The target is a PglD N-terminal domain-containing protein from Roseovarius, possibly a single domain of it: MYNRVCLFGAGGHGRVVAQQIIARWPAAKLCFGDTRKPCGIDVNGVPVTFAAAEHVKEGHLIVTIGDNVLRCRLQRAATASGVEMGYFIADPERFFALPPGGGSMILAGAIVTSNVRIGAGVIVNSGAIIEHDSDIGDFCHLAPGSILAGGTVLGPRVFVGAGARIINEAHIPGDTVIGAGSTVVSSIAQPGIYIGSPAKCIRLV

The starting binder is an antibody Fv, made of heavy-chain and light-chain variable domains: VH: QVQLQQSGADLVRPGASVKLSCTASGFTITSLSIHWVKQRPEQGLEWIGRIFAGDGDTKYAPKFQDKATLTADTSSNTAYLQLSSLTSEDTAVYYCGRSGLLDSWGQGTTLTVSS VL: DIVMTQSQKLMSTSVGDRVSITCKASQIVHQFVAWYQQKPGQSPKPLIYLASRRHTGVPDRFTGSGSGTDFTLTINNVQSDDLADYFCLQVLISPYTFGAGTKLELK

A model of the two together, with the target as the first chain:
């Protein structure tokens, strides 16, 4: 249990993470930082106390911004300035893997099974399922209810949309976006935006 | 704990068929794919194909589509490579491997095709 | 098919040296490259997966690097036990394809 947890990003995702931290650790010292909300205000009972992630001097930082590229940039800038990253697991009894990398958020209802590796700054959102032997690259976001079958491998900054399904052992290069509800039925060669069942590329990145 | 145990060396005549086995322990073949690889001394390693025993889905390298047939028996946790119409070019060591990362290999089966 | 080229067929080295074995893909395979060690009469043994991650039990002196098309296996402080053939493999696009191998031997 961290003595102080600093969440950078007081938008929708940040409020969800704050709520879950409070539910699990009611005595936690929790604060927000945000570029658009002034210090001194409360967001759902959590005070805003800083404006830049790299300026956190005490406690552990989690960047609670849903966008993968921005979350990556902010966390990297913070770690380069010596900021200590925390991670959060809402339901440890459903988490059977090694500890995730710093900055990662494993949210309520998520199930992470054996021999899974989770990188830095990853969001495993509400109800997402990561099956055995999967490897999740840094700063990926597995949106609510998404399912990775066994042995799947994601490069960095992959977004898996809400309710999407990825077949066993699919290999997905970094910066790929899988649209909500899509079914990925094979490995993906080129980063891009993929939608449908079976998922098809609609735009390369 | 993950192990792949392959059938023993075999000597067969040209024109015959052979079926090589690969029995998995420490995982089930319905949860990860089994891959097959051919090795000849001066030809290196060649990927033959893979099978997902959970749904029976197979993929073959084009070179092996008319030579190899991949099957599995989930009750015995065993994958099979069948090679047909054998020629001297099929003399090789054959390996099975686990998953799309090929992160565990069997000990190999030496097949000799000789008249 | 993606061609994996190991331009060095044979490398001579001494115990204690640092050796770099290269592998070049004919098109982008991102990080989806593995490295294997094979000694005579034995099956290939996994060393590196996803370009840079060591398989369980592989000594720290083995490191992998690269992304995209250019990949390197580096062996620091070569031991006599490291004298073997080394193969790269791409696992992004079917058919999976191996490099032709690099043999590491003593001077």
């Amino acid at each position: 249990m961290y003595n102080r947890v600093c969440l950078f990003g007081a938008g929708g995702h940040g409020r969800v993470v704050a709520q879950q931290i409070i539910a699990r650790w009611p005595a936690a010292k929790l604060c927000f930082g945000d570029t658009r909300k002034p210090c001194g205000i409360d967001v759902n009972g959590v005070p805003v106390t800083f404006a830049a992630a790299e300026h956190v001097k005490e406690g552990h930082l989690i960047v609670t911004i849903g966008d993968n590229v921005l979350r990556c940039r902010l966390q990297r800038a913070a770690t380069a300035s010596g900021v200590e990253m925390g991670y959060f697991i809402a339901d440890p009894e459903r988490f059977f893997a090694l500890p995730p990398g710093g900055g990662s958020m494993i949210l309520a209802g998520a199930i992470v099974t054996s021999n899974v590796r989770i990188g830095a700054g990853v969001i495993v959102n509400s109800g997402a399922i990561i099956e055995h032997d999967s490897d999740i690259g840094d700063f990926c976001h597995l949106a609510p209810g998404s399912i990775l079958a066994g042995g799947t491998v994601l490069g960095p900054r992959v977004f898996v949309g809400a309710g999407a399904r990825i077949i066993n052992e699919a290999h997905i290069p970094g910066d790929t976006v899988i649209g909500a509800g899509s079914t990925v039925v094979s490995s993906i060669a080129q980063p891009g935006i993929y939608i449908g069942s079976p998922a098809k590329c609609i735009r390369l990145v | 704990q993950v192990q792949l145990q392959q059938s023993g060396a075999d000597l067969v005549r040209p024109g015959a068929s052979v079926k090589l086995s690969c029995t998995a322990s420490g995982f089930t073949i319905t949860s990860l794919s089994i891959h097959w690889v051919k090795q000849r001394p001066e030809q290196g390693l060649e990927w033959i194909g893979r099978i997902f025993a959970g749904d029976g889905d197979t993929k073959y390298a084009p070179k092996f589509q008319d030579k190899a047939t991949l099957t599995a028996d989930t009750s015995s946790n065993t994958a099979y490579l069948q090679l047909s119409s054998l020629t001297s070019e099929d003399t090789a060591v054959y390996y099975c491997g686990r998953s799309g990362l090929l992160d565990s290999w069997g000990q190999g089966t030496t097949l000799t095709v000789s008249s | 098919d993606i061609v994996m080229t190991q331009s060095q067929k044979l490398m001579s080295t001494s115990v204690g040296d640092r050796v770099s074995i290269t592998c070049k893909a004919s098109q982008i395979v991102h990080q989806f490259v593995a490295w294997y060690q094979q000694k005579p009469g034995q099956s290939p043994k996994p060393l590196i997966y996803l370009a840079s991650r060591r398989h369980t039990g592989v000594p720290d002196r083995f490191t992998g690097s690269g992304s995209g098309t250019d990949f390197t296996l580096t062996i620091n402080n070569v031991q006599s036990d490291d004298l073997a053939d080394y193969f790269c493999l791409q696992v992004l696009i079917s058919p999976y394809t191996f490099g032709a191998g690099t043999k590491l031997e003593l001077k």

The site lies on target loops that include Arg117, His132, Asp133 and Asp135, the stretch from Gly151 to Pro156, the stretch from Asn168 to Pro173, and that from Ser187 to Pro191. It mixes charged and polar side chains with small hydrophobic ones.

All structures and binding changes here are computed by a model that judges predicted interfaces, and none is measured. Residues are numbered sequentially along each chain, without an antibody numbering scheme. Each trial makes a substitution in the parent, meaning the best design so far.

## Trial 1: heavy-chain F52H

F52H replaces a phenylalanine in CDR-H2. The starting design has no reliable pose on the target, so no contacts can be assigned to Phe52. For the F52H variant, the predicted strength of binding grows, and it becomes the parent.

His52 hydrogen-bonds to target Asn168 and rests against Glu169. Histidine keeps a flat ring but adds nitrogens that can form hydrogen bonds and take up a positive charge, which probably suits these polar neighbors better.

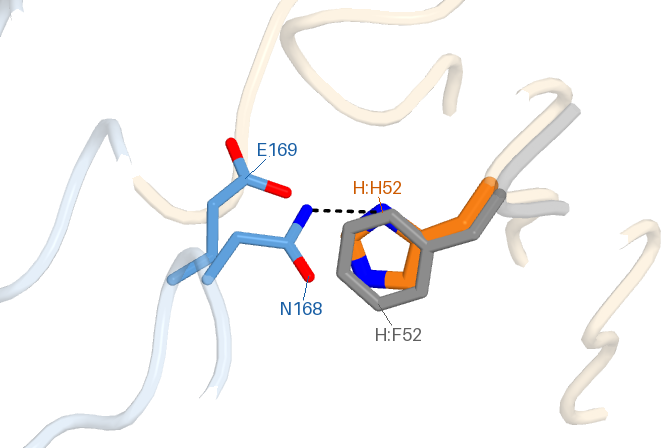
Heavy-chain F52H beside target Asn168 and Glu169, with the old side chain in gray, the new one in orange and target residues in blue. These views use one predicted model apiece and draw its polar contacts as dashes; the text follows the consensus of the predictions, so the two can differ.

## Trial 2: heavy-chain L101F

L101F changes a CDR-H3 leucine that packs against target Val153. The binder with L101F is predicted to underperform the parent by a wide margin, so Leu101 stays.

The model cannot place this variant with confidence. Both side chains are hydrophobic, which suggests a problem of shape: a broad, rigid ring may not fit where the branched leucine does.

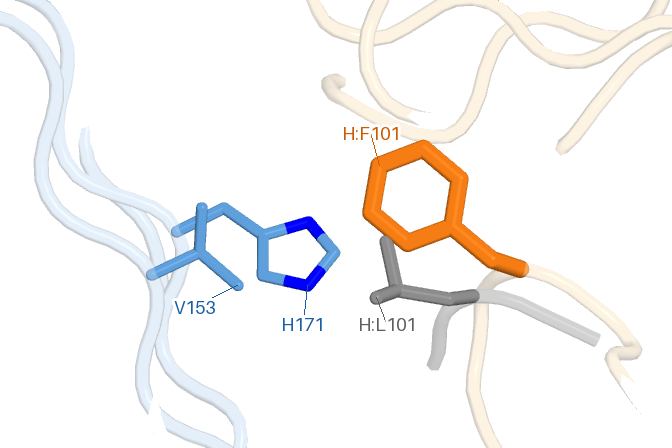
Heavy-chain L101F with target Val153 and His171.

## Trial 3: heavy-chain S31R

S31R alters a CDR-H1 serine that only grazes target His132. Carrying S31R, the binder is expected to bind far worse than the parent, and the substitution is dropped.

No dependable pose emerges, and the loss of so light a contact does not explain why. Arginine's length or charge may be hard to accommodate here.

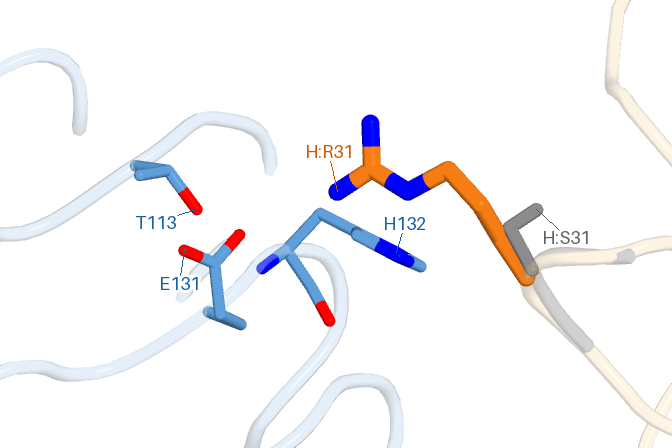
Heavy-chain S31R with target Thr113, Glu131 and His132.

## Trial 4: light-chain H30Y

H30Y replaces a CDR-L1 histidine that lies against target Pro173 and Pro191 and hydrogen-bonds to the backbone of Ala189. Against the target, variant H30Y shows a large loss in predicted affinity, so His30 is kept.

Its placement is uncertain. Tyrosine can stack on proline, but its hydroxyl sits farther out than histidine's nitrogens. It probably cannot preserve both the packing and the backbone bond.

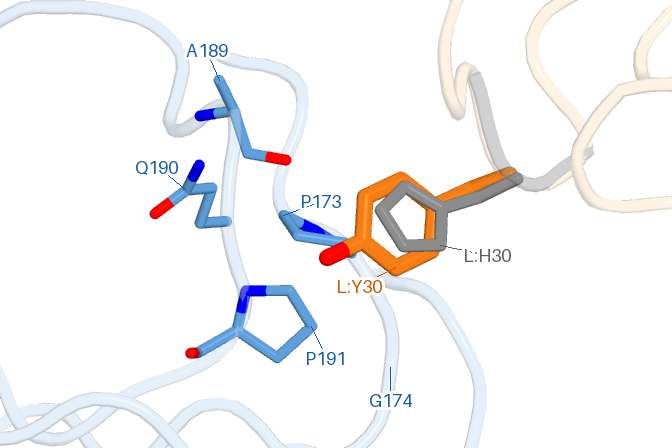
Light-chain H30Y with target Pro173, Ala189 and Pro191.

## Trial 5: light-chain V91T

V91T changes a CDR-L3 valine that packs on target His171 and hydrogen-bonds to it through its own backbone. The modelled outcome for binding is a steep decline, and Val91 remains.

The variant has no convincing pose. Threonine is nearly the same shape as valine, with a hydroxyl replacing a methyl, and it offers the same backbone groups. The likely cost is a polar group in a spot that favors nonpolar packing.

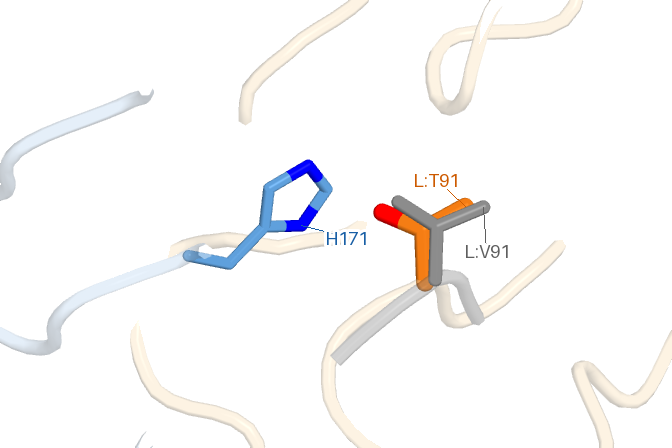
Light-chain V91T with target His171.

## Trial 6: heavy-chain G100S

G100S adds a side chain to a CDR-H3 glycine whose backbone hydrogen-bonds to target Glu169. The prediction is that it greatly enhances binding. The new parent carries heavy-chain F52H+G100S.

Ser100 keeps the backbone bond, packs against Glu169 and His171, and adds a hydrogen bond to His171. Serine appears small enough to fill the available space without disturbing the loop, while bringing a hydroxyl within reach of a partner.

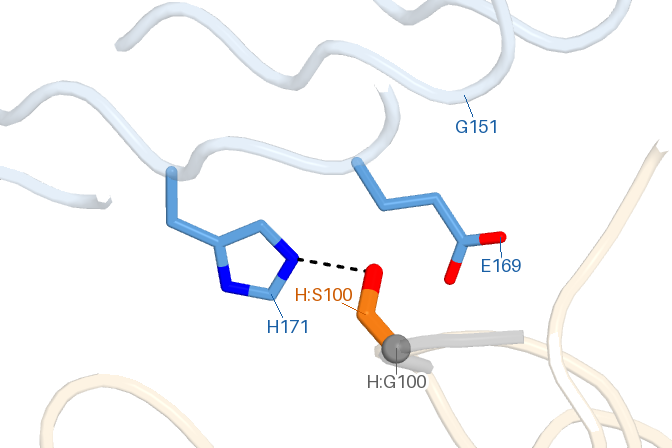
Heavy-chain G100S with target Gly151, Glu169 and His171.

## Trial 7: light-chain Q31D

Q31D replaces a CDR-L1 glutamine that brushes target Leu154, Gly155 and Pro156. For the Q31D variant, the computed strength of binding shrinks sharply, and the parent is unchanged.

The model finds no pose it can trust, and the old contacts offer little explanation. One possibility is that a short, negatively charged side chain is poorly suited to a stretch with no positive residue to balance it.

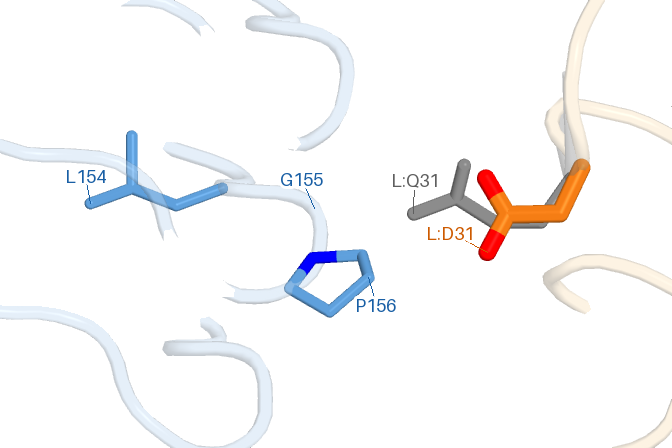
Light-chain Q31D with target Leu154, Gly155 and Pro156.

## Trial 8: light-chain L50R

L50R changes a CDR-L2 leucine that sits against target Val153. The binder with L50R is predicted to fall far short of the parent, so Leu50 stays.

Arg50 forms a salt bridge with target Asp135 and a hydrogen bond to the Leu154 backbone, and light-chain Tyr49 gains a hydrogen bond to Asp135. However, the packing on Val153 disappears, and light-chain Arg53 loses its own salt bridge to Asp135. The longer side chain seems to give up a good hydrophobic fit while taking over a partner that was already engaged. New polar contacts have to be weighed against what they displace.

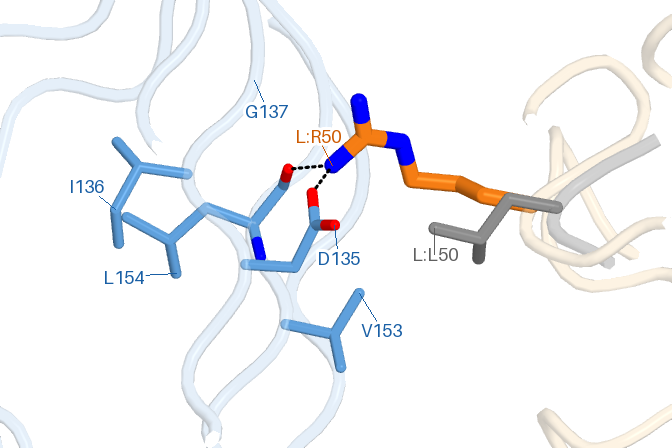
Light-chain L50R with target Asp135, Val153 and Leu154.

## Trial 9: heavy-chain H52K

H52K revisits the CDR-H2 histidine that hydrogen-bonds to target Asn168 and packs on Glu169. Carrying H52K, the binder is expected to bind better than the parent. Lys52 is carried forward alongside Ser100.

Lys52 packs on Asn168 and hydrogen-bonds to both its side chain and its backbone, giving up the packing on Glu169. A flexible chain ending in an ammonium group can probably reach these acceptors more easily than a ring can. Its charge may also suit the nearby Glu169, although no salt bridge appears.

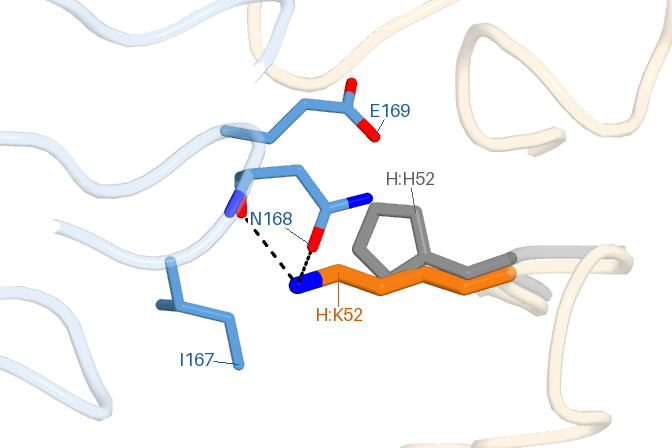
Heavy-chain H52K with target Ile167, Asn168 and Glu169.

## Trial 10: heavy-chain S100Y

S100Y replaces the CDR-H3 serine that packs against and hydrogen-bonds to target Glu169 and His171. Variant S100Y shows a heavy loss in computed affinity, and Ser100 is retained.

No reliable pose is found. Tyrosine also has a hydroxyl, but holds it at the far end of a large ring. Taken together, glycine, serine and tyrosine suggest a space with room for only a small side chain.

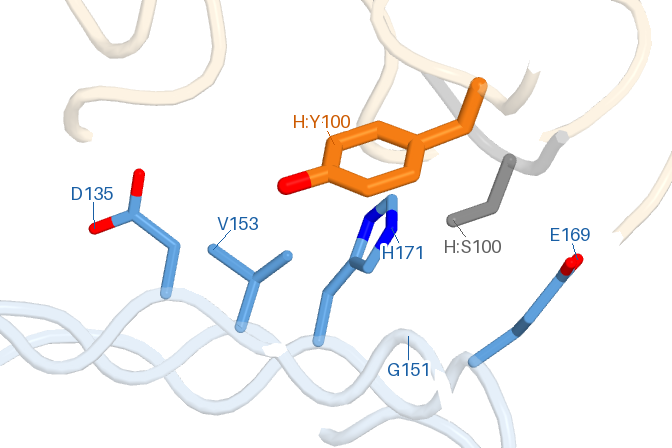
Heavy-chain S100Y with target Gly151, Glu169 and His171.

## Trial 11: light-chain L50F

L50F changes the CDR-L2 leucine, which in the present parent packs on target Asp135 as well as Val153. The predicted outcome for binding is a large decline, so Leu50 stays.

This variant cannot be placed with any certainty. Phenylalanine keeps the hydrophobic character that arginine lacks, yet both fare badly. Both are larger than leucine, so size and shape probably matter here.

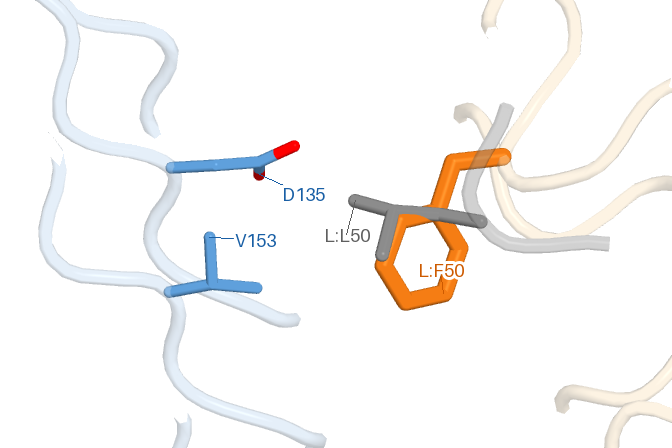
Light-chain L50F with target Asp135 and Val153.

## Trial 12: light-chain F32L

F32L replaces a CDR-L1 phenylalanine that packs across target Val153, His171, Ile172 and Pro173. The model predicts that it greatly reduces binding, and Phe32 is kept.

The variant lacks a settled pose. The ring spans residues from separate target loops, and the smaller leucine probably cannot cover that surface. Here, unlike at light-chain position 50, the aromatic side chain seems the better fit.

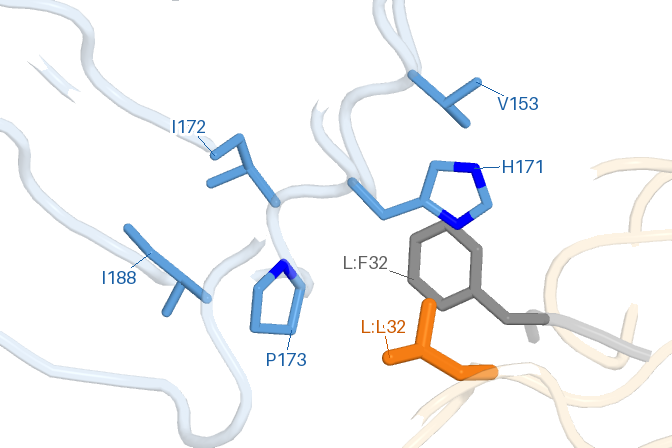
Light-chain F32L with target Val153, His171, Ile172 and Pro173.

## Trial 13: heavy-chain L32F

L32F changes a CDR-H1 leucine that rests against target Asp133 and Glu169. For the L32F variant, the predicted strength of binding drops steeply, and Leu32 remains.

Its position on the target is unresolved. A bulkier ring may crowd the acidic side chains, including Glu169, which heavy-chain Ser33 and Ser100 also contact.

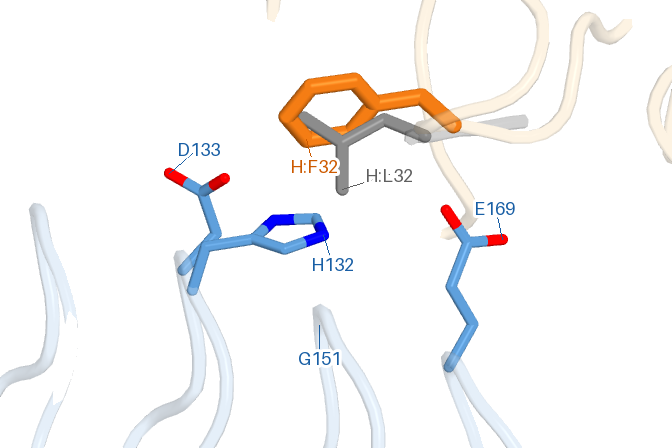
Heavy-chain L32F with target His132, Asp133 and Glu169.

## Trial 14: heavy-chain K52Y

K52Y replaces the CDR-H2 lysine that packs on target Asn168 and hydrogen-bonds to its side chain and backbone. The binder with K52Y is expected to underperform the parent badly, so Lys52 stays.

As with the original phenylalanine, no trustworthy pose emerges. A large, uncharged ring seems a poor match here, even with a hydroxyl attached.

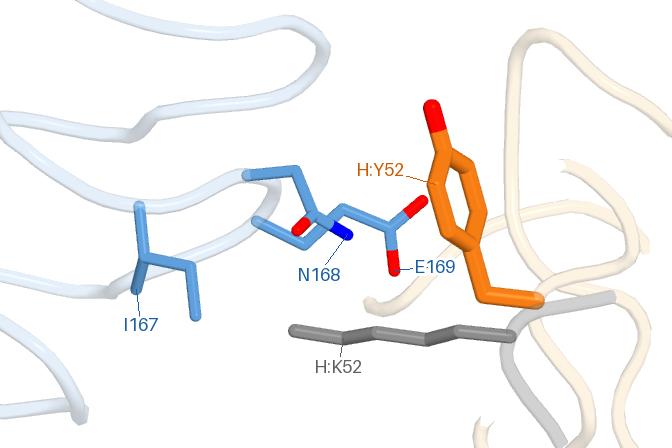
Heavy-chain K52Y with target Ile167, Asn168 and Glu169.

## Trial 15: heavy-chain S33K

S33K changes a CDR-H1 serine that hydrogen-bonds to target Glu169 through both its backbone and its side chain. Carrying S33K, the binder is predicted to bind much worse than the parent, and Ser33 is retained.

The model cannot settle on a placement. Lysine complements glutamate in charge, but serine is already close enough to bond directly. A much longer side chain probably overshoots or pushes the surfaces apart.

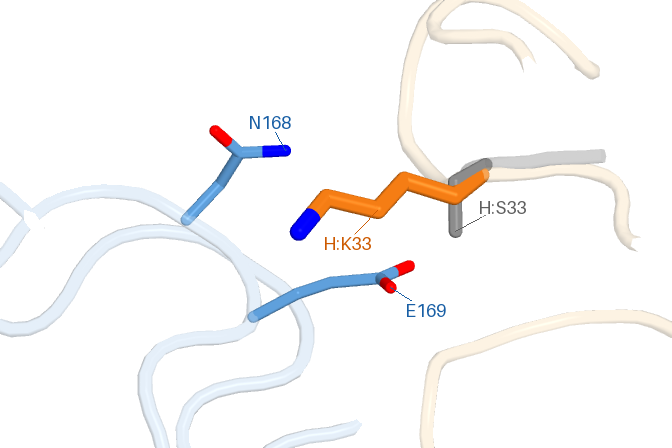
Heavy-chain S33K with target Asn168 and Glu169.

## Trial 16: heavy-chain K52Q

K52Q substitutes glutamine for the CDR-H2 lysine that is hydrogen-bonded to target Asn168. Variant K52Q shows a large loss in modelled affinity, so the parent keeps Lys52.

Gln52 makes only glancing contact with Asn168, and the hydrogen bonds are gone. Being polar and flexible is apparently not enough. Lysine's reach and charge may both count, since the two favored residues here, lysine and histidine, are the ones tried that can be positively charged.

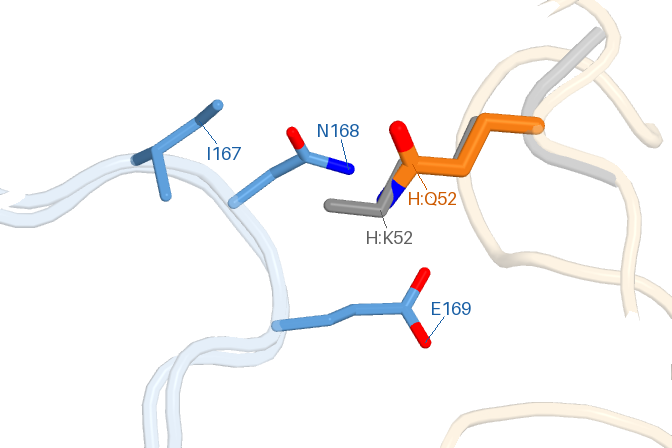
Heavy-chain K52Q with target Ile167, Asn168 and Glu169.

## The best design and what the target favors

The best design comes from trial 9 and carries heavy-chain F52K+G100S, with the light chain unchanged: VH: QVQLQQSGADLVRPGASVKLSCTASGFTITSLSIHWVKQRPEQGLEWIGRIKAGDGDTKYAPKFQDKATLTADTSSNTAYLQLSSLTSEDTAVYYCGRSSLLDSWGQGTTLTVSS VL: DIVMTQSQKLMSTSVGDRVSITCKASQIVHQFVAWYQQKPGQSPKPLIYLASRRHTGVPDRFTGSGSGTDFTLTINNVQSDDLADYFCLQVLISPYTFGAGTKLELK

Its predicted binding is far better than that of the starting design, and the model is confident in its interface.

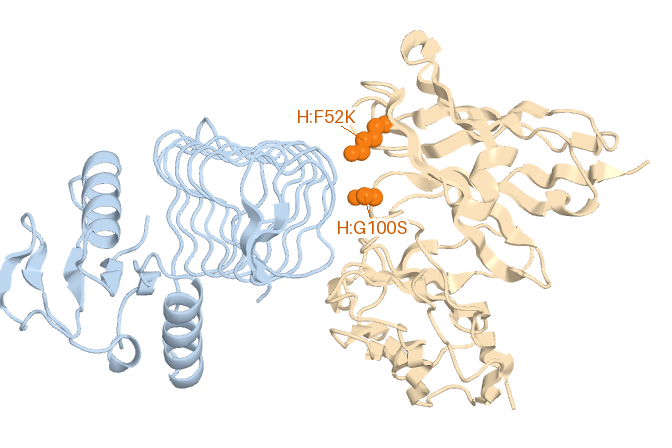
The whole final complex, with the target in pale blue, the binder in pale orange and the side chains that differ from the start as orange spheres.

The predictions favor a heavy chain that meets target Asn168, Glu169 and His171 with closely fitted hydrogen bonds. Position 52 does best with lysine, a long, positively charged donor that reaches Asn168. Positions 33 and 100 favor serine, small enough to sit close to Glu169. Leucine is preferred to phenylalanine at position 32, against Asp133 and Glu169, and at position 101, against Val153.

On the light chain, the predictions favor shape-matched packing: the Phe32 ring across target Val153 and His171 to Pro173, Leu50 on Val153, and nonpolar Val91 on His171. Light-chain His30 combines proline packing with a bond to the Ala189 backbone. Light-chain Arg53 pairs with Asp135 despite lying near the like-charged Arg117, while light-chain Leu92 and Ile93 pack on Ala189, though none of these three is varied.

The predictions disfavor large rings in place of the contacting leucines, heavy-chain Ser100, heavy-chain Lys52 or light-chain His30, and likewise a smaller side chain in place of light-chain Phe32. They also weigh against adding charge at the lightly touching position 31 of either chain, or adding a basic residue simply because an acidic one is near, especially where that acid already has a partner.